The target is a CheW-like domain-containing protein from the Bacteroidota/Chlorobiota group.

Target sequence: MHNIDISDIDKIVLFNLDDLKYAFQLSAVERVVTSVEITPLPKAPDIVLGIVNYQGLIIPVIDIRKRFRLPTKELSLEAQFVIAKTSKRLIVIVVDSVSGVYELGKSQIVDSAEAFPYTVYLSGISKIDSNIVLITDLEKFLTNEEEKILAEIV

Starting binder sequence: SEKPKDYKKKLKDIIEKYGDKVSILAIAVLVYILFKIKEYLESKDQNEEKEKELEKLIADLLKNMLRKNKINDKDFRDEIKDIIDKVEN

Folding the sequences together gives this model.
Amino acid sequence: MHNIDISDIDKIVLFNLDDLKYAFQLSAVERVVTSVEITPLPKAPDIVLGIVNYQGLIIPVIDIRKRFRLPTKELSLEAQFVIAKTSKRLIVIVVDSVSGVYELGKSQIVDSAEAFPYTVYLSGISKIDSNIVLITDLEKFLTNEEEKILAEIV
Amino acid sequence: SEKPKDYKKKLKDIIEKYGDKVSILAIAVLVYILFKIKEYLESKDQNEEKEKELEKLIADLLKNMLRKNKINDKDFRDEIKDIIDKVEN
């Protein structure tokens, strides 16, 4: 709890999937928009729900629930699309809602390495109020094979 | 006391035994608790008051996990409940 300075603070976007709290690094998030119709993409990897056209850009929509092995859920009109940037492409993640932007000191973020490989999709774990928050690693949502397939059809 | 070390060992065993069978939330909760136990064990100011604070944190997080996460593995649920009982008694 000592000597927290601005360089030690991570900014995250907190979002909800059911009653669970997840987060992305704010630096990875381009925009949050309301849900729009997803165009199916028949040859896409199973984790890809389809594509959307955002201001002329064709962006794959990733089923974060499948990656986390969460129960499936029908797309709701109240769902939000998080447009995020990885090192390779823009992607869209469907979430139930976005709670806002939070600042966390690095001492508030638990390194998940001890439980690897069970935590491979996480960059960290924190607690905000009384909720455990899973800080996710967007770079790991698509495998190299999935990225290769998408590059051929998007 | 030696209780936090016992909690740590039991939680590590549970992660090893059930890690591929439970949700990522459950794993995250257990990892967070392990971190707080490690933090306590490495601190300079271990005392009965701090130990009780740790135990309350452990119990609260595990109870919340069981309530929120529909964990259907009975053996896992029973082992978590055993830890809660030990921590509260």

All structures and binding effects described here are computed estimates, and only experiments could confirm them.

## Trial 1: V29T + L34I

The mutant V29T + L34I was predicted to be advantageous, so both mutations entered the new parent. Both positions lie on the binder's helix 2. V29 had packed against the target's I132, which T29 only grazed. L34 had no lasting contact, whereas I34 packed against the target's F116. That added nonpolar contact may have helped, but the two mutations were not separated.

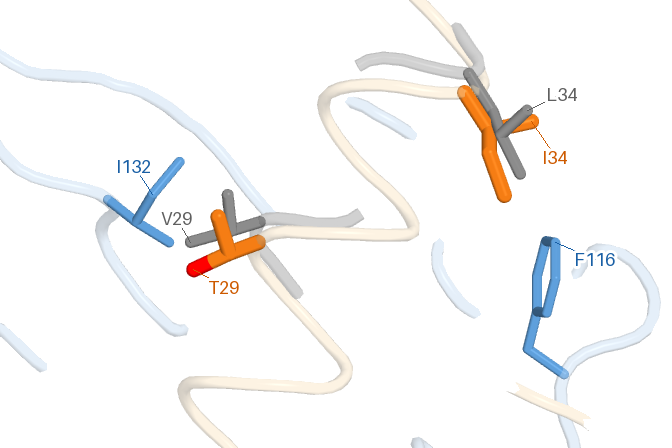
V29T + L34I beside the target's F116 and I132, with old side chains gray, new ones orange and target residues blue. These views use one predicted model apiece and draw its polar contacts as dashes; only those that persist from model to model count as bonds in the text.

## Trial 2: L61A + K68E

The mutant L61A + K68E was expected to hurt binding badly, and the parent was kept. Both residues sit on helix 3. L61 had packed on the target's K127 and I132; A61 reached neither. The K68 side chain had hydrogen-bonded to N131 and to the backbone of D19, while also packing on D19 and L20. E68 instead placed a negative charge near the negative D19, a likely source of repulsion.

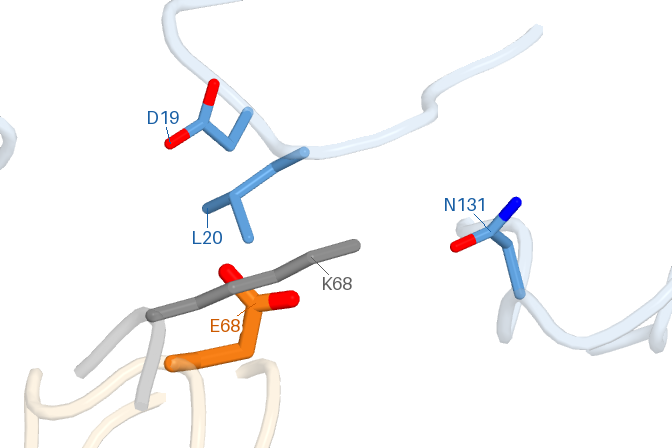
K68E beside the target's D19, L20 and N131.

## Trial 3: G19W + Y32M

For G19W + Y32M, computed binding went down sharply, leaving the parent in place. G19, in the loop before helix 2, had only brushed the target's R69 and Y118. Y32, on helix 2, had packed across V110, I125, S126, K127 and I132. The model found no reliable placement for the mutant, so its contacts cannot be compared. One possible cause is the great bulk of tryptophan where glycine had been.

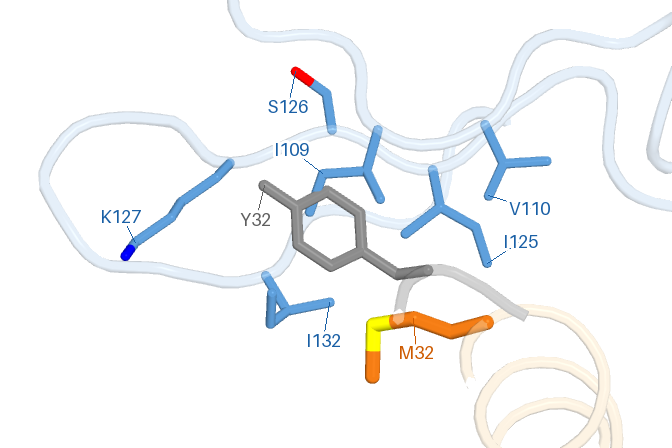
Y32M beside the target's I109, V110, I125, S126, K127 and I132.

## Trial 4: D20E + A28Q + N64F

The mutant D20E + A28Q + N64F was strongly disfavored by the calculation, and none of its mutations was kept. In the parent, the backbone of loop residue D20 hydrogen-bonded to the target's R69, A28 on helix 2 packed on I125, and N64 on helix 3 lightly touched S130 and N131. Again the mutant's position on the target was uncertain. Glutamine, larger and more polar than alanine, may have suited the nonpolar surroundings of position 28 poorly, though the other mutations could also be responsible.

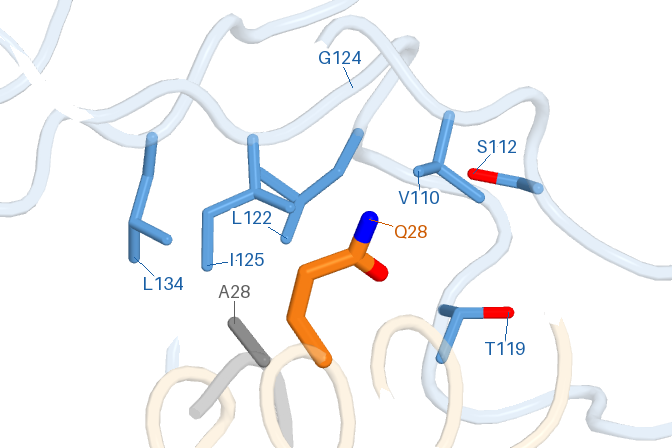
A28Q beside the target's V110, S112, T119, L122, G124, I125 and L134.

## Trial 5: D6K + L25P

The mutant D6K + L25P was favored by the calculation, and both mutations were carried forward. Position 6, on helix 1, had no lasting target contact before or after. At position 25, on helix 2, leucine had packed on the target's L20 and I132; proline packed on L20, Y22, L70 and L134. This broader, largely nonpolar contact may explain the predicted gain, although D6K was not tested alone.

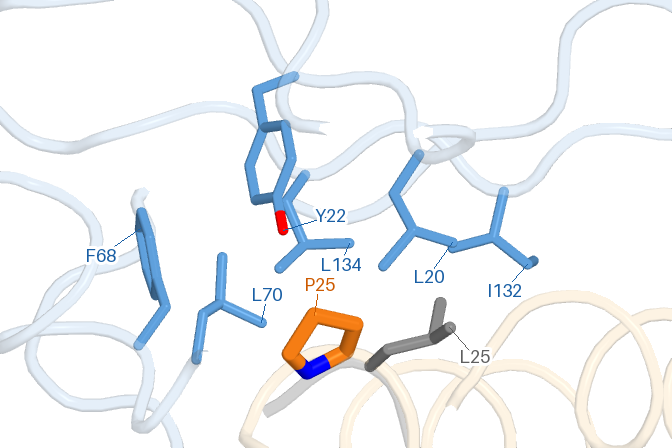
L25P beside the target's L20, Y22, F68, L70, I132 and L134.

## Trial 6: A28S + K36P + L57Y

The mutant A28S + K36P + L57Y was predicted to be damaging, and the parent stood. On helix 2, S28 kept alanine's contacts with the target's I125 and L134, while position 36 touched nothing in either version. On helix 3, Y57 lost most of L57's packing on K127. Proline within a helix often disturbs it, so K36P may have contributed, but the trial cannot single it out.

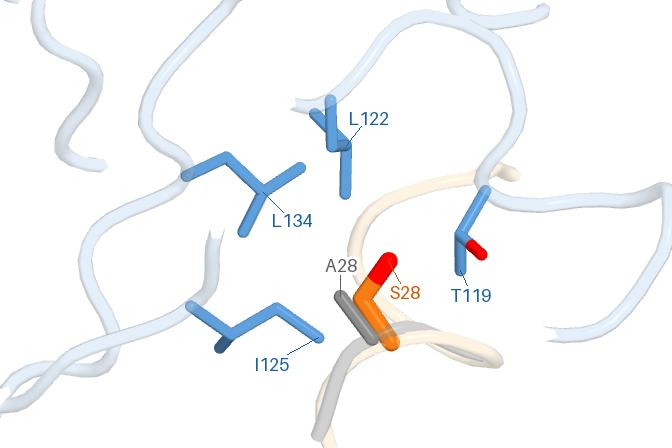
A28S beside the target's T119, L122, I125 and L134.

## Trial 7: I24V + I27V

The mutant I24V + I27V was predicted to be tolerated, with essentially no change, and the parent was retained. Both residues are on helix 2. V24 kept the backbone-to-backbone hydrogen bond with the target's F68 and the packing on that residue, and added contact with L122. V27 still packed on Y118. Valine is slightly smaller than isoleucine but equally nonpolar, which probably accounts for the small effect.

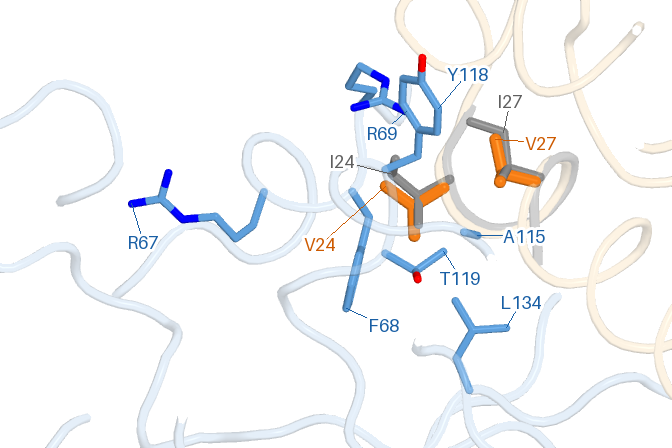
I24V + I27V beside the target's R67, F68, R69, A115, Y118, T119 and L134.

## Trial 8: D20L + Y32L + N64L

With D20L + Y32L + N64L, the modelled interaction became much weaker, and the parent was unchanged. L20 made a backbone hydrogen bond to the target's R69, but L64 lost the bond that N64's side chain had made to the backbone of S130. Y32's wide contact with V110, I125, S126, K127 and I132 shrank to a light touch on I109 and I125. Losing the large aromatic side chain at position 32 probably mattered, though its share cannot be isolated.

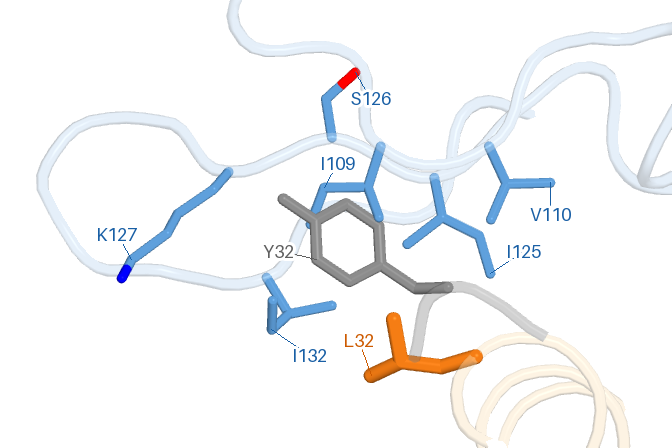
Y32L beside the target's I109, V110, I125, S126, K127 and I132.

## Trial 9: I15V + L57V + K68N

The mutant I15V + L57V + K68N was expected to hurt, and the parent remained. V15, on helix 1, still packed on the target's Y118. On helix 3, V57 barely reached K127, and N68 kept its contact with D19 but lost those with L20 and N131. Asparagine is shorter than lysine and lacks its positive charge, so it may be a weaker partner for the acidic D19.

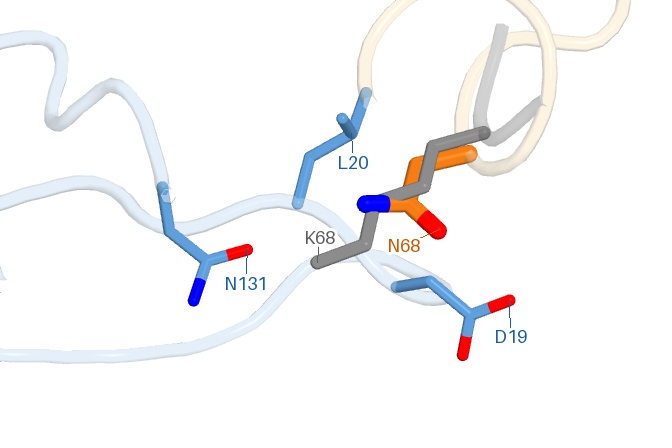
K68N beside the target's D19, L20 and N131.

## Trial 10: S23F + V31M + Y32M

For S23F + V31M + Y32M, computed binding fell heavily, and the parent was kept. In the loop, F23 packed on the target's R69, L70 and P71, where S23 had made only slight contact. On helix 2, M31 kept A115 and I125 and added T119, while M32 kept every contact of Y32 except K127. More contacts did not mean a better prediction here. The loss of tyrosine's aromatic ring is one possible reason.

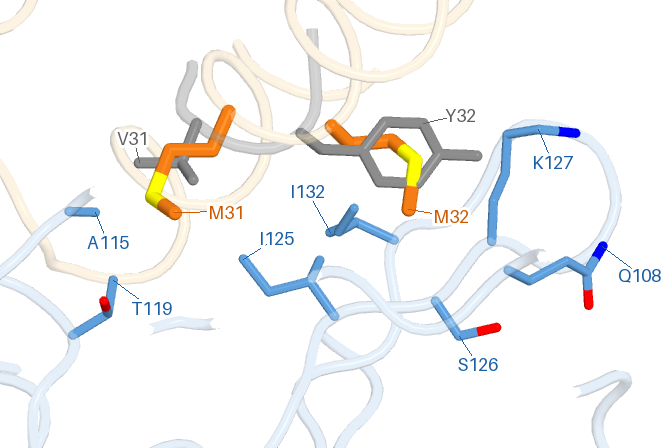
V31M + Y32M beside the target's Q108, A115, T119, I125, S126, K127 and I132.

## Trial 11: P25L + L61Q

The mutant P25L + L61Q was predicted to be severely damaging, so the parent kept both P25 and L61. L25 packed only on the target's L20, giving up Y22, L70 and L134. Q61 merely skimmed K127, S130 and I132. Backbone hydrogen bonds from G19 and V22 to R69, and from I24 to F68, also disappeared. Polar glutamine may be a poor substitute for leucine beside I132, but the two mutations' effects remain entangled.

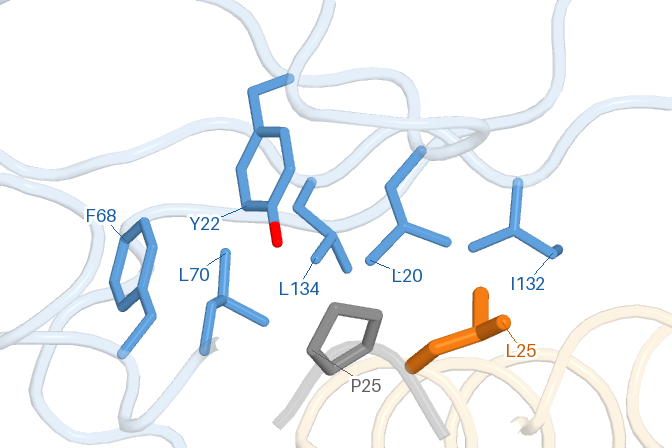
P25L beside the target's L20, Y22, F68, L70, I132 and L134.

## Trial 12: G19L + L61M

The mutant G19L + L61M was strongly disfavored by the calculation, and the parent held. L19 kept the backbone hydrogen bond to the target's R69 and gained packing on Y118. M61 stayed on K127 but lost I132, and Y32 lost I132 as well. Leucine's added bulk at position 19 may have carried a cost that the contacts do not show.

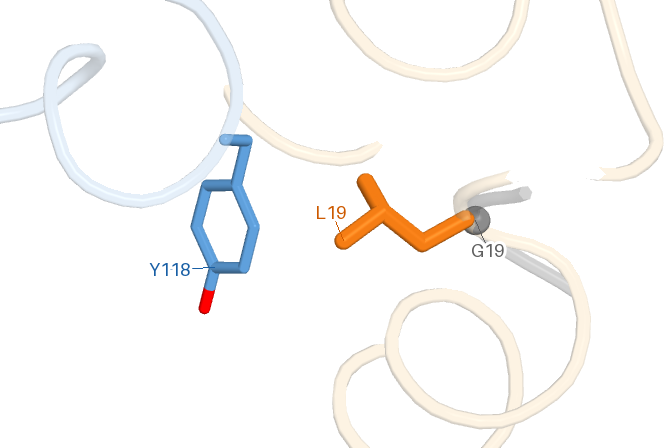
G19L beside the target's Y118.

## Trial 13: I24E + I27H + K38D

The mutant I24E + I27H + K38D was expected to hurt binding greatly, and the parent was retained. All three positions are on helix 2. E24 gained a salt bridge with the target's R69 but lost the backbone hydrogen bond to F68, while H27 still packed on Y118. K38 had formed a salt bridge with E114; D38 made no lasting contact. Replacing a positive charge with a negative one near E114 probably contributed.

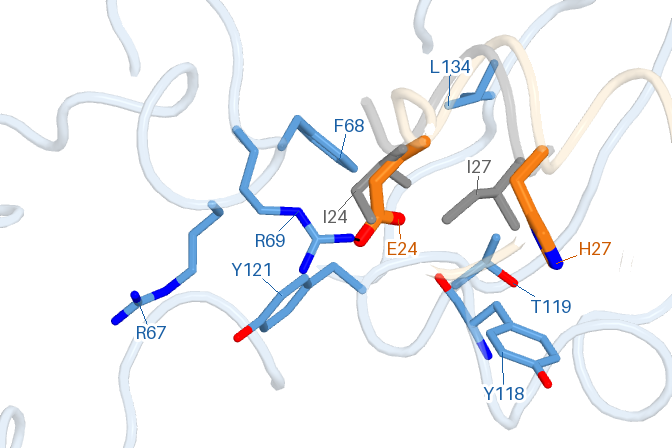
I24E + I27H beside the target's R67, F68, R69, Y118, T119, Y121 and L134.

## Trial 14: S23P + F35A + N64D

The mutant S23P + F35A + N64D was predicted to be advantageous, and all three mutations joined the new parent. P23, in the loop, made the same light contacts with the target's F68, R69 and L70 as serine. A35, on helix 2, still packed on V110 despite its smaller size. On helix 3, D64 lost N64's hydrogen bond to the backbone of S130. The contacts do not clearly explain the gain, and no single mutation can be credited.

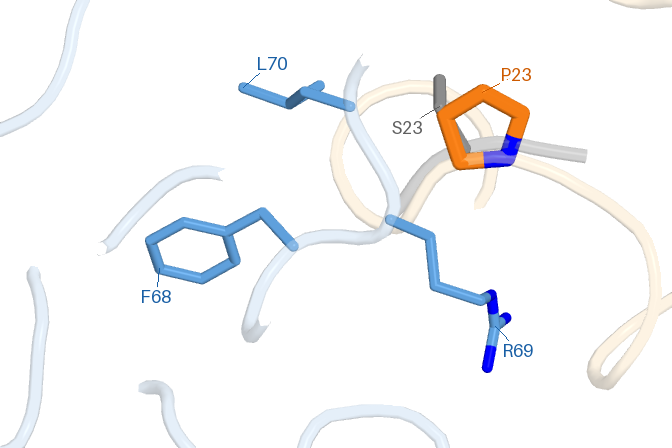
S23P beside the target's F68, R69 and L70.

## Trial 15: V22Q + I27L

The mutant V22Q + I27L left computed binding about level, so the parent was not replaced. Q22, in the loop, kept the backbone hydrogen bond to the target's R69, and L27, on helix 2, kept its packing on Y118. Nearby, I15 moved from Y118 to A115. Leucine and isoleucine are similar in size and both nonpolar, which fits the small effect at position 27.

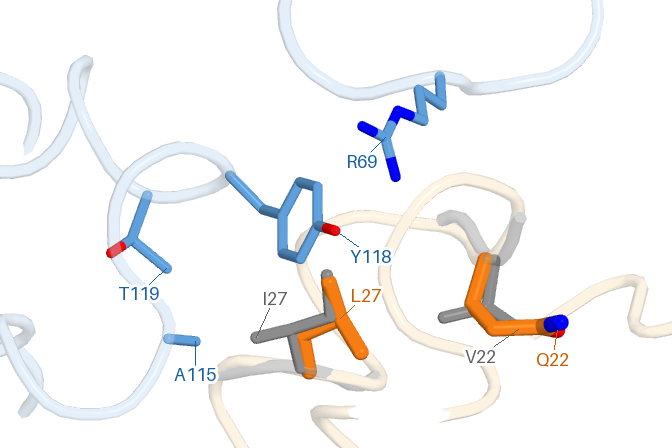
V22Q + I27L beside the target's R69, A115, Y118 and T119.

## What this target wants from a binder

The best design overall was the mutant from trial 14, predicted to be far better than the start. It combines D6K, S23P, L25P, V29T, L34I, F35A and N64D.

Final binder sequence: SEKPKKYKKKLKDIIEKYGDKVPIPAIATLVYIIAKIKEYLESKDQNEEKEKELEKLIADLLKDMLRKNKINDKDFRDEIKDIIDKVEN

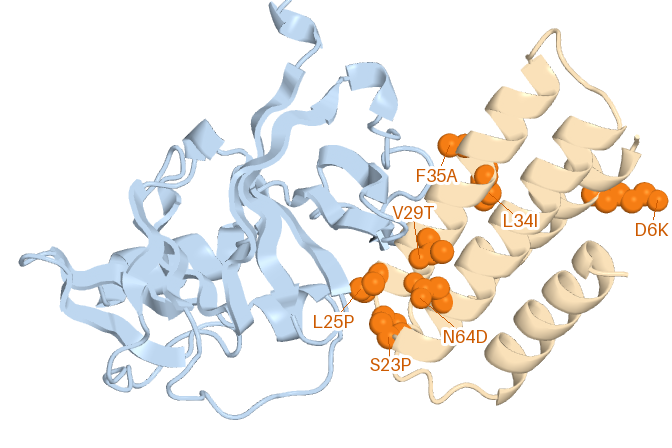
The whole final complex, with the target pale blue, the binder pale orange and the side chains that differ from the start shown as orange spheres.

The predictions favor a nonpolar helix 2 against the target. Positions 24 and 27 accepted other aliphatic side chains, while the mutant with E24 and H27 fared badly, though K38D was also present. P25 was favored over leucine in both directions, each time alongside another mutation. At position 28, small alanine is the safest choice. Y32 should stay aromatic: every mutant with methionine or leucine there was predicted to be far worse, though never with that mutation alone.

On helix 3, the predictions favor leucine at 61, since alanine, glutamine and methionine all appeared in much weaker mutants. They also favor a positive K68 near the target's D19 and N131. K38 suits the acidic E114. In the loop, glycine at 19 looks preferable to bulky side chains, while position 22, which bonds through its backbone, tolerated glutamine.

The main things to avoid are negative charge near D19 or E114, loss of the aromatic ring at 32, and bulk at 19. Because every trial combined mutations, these remain well-supported guesses rather than isolated effects.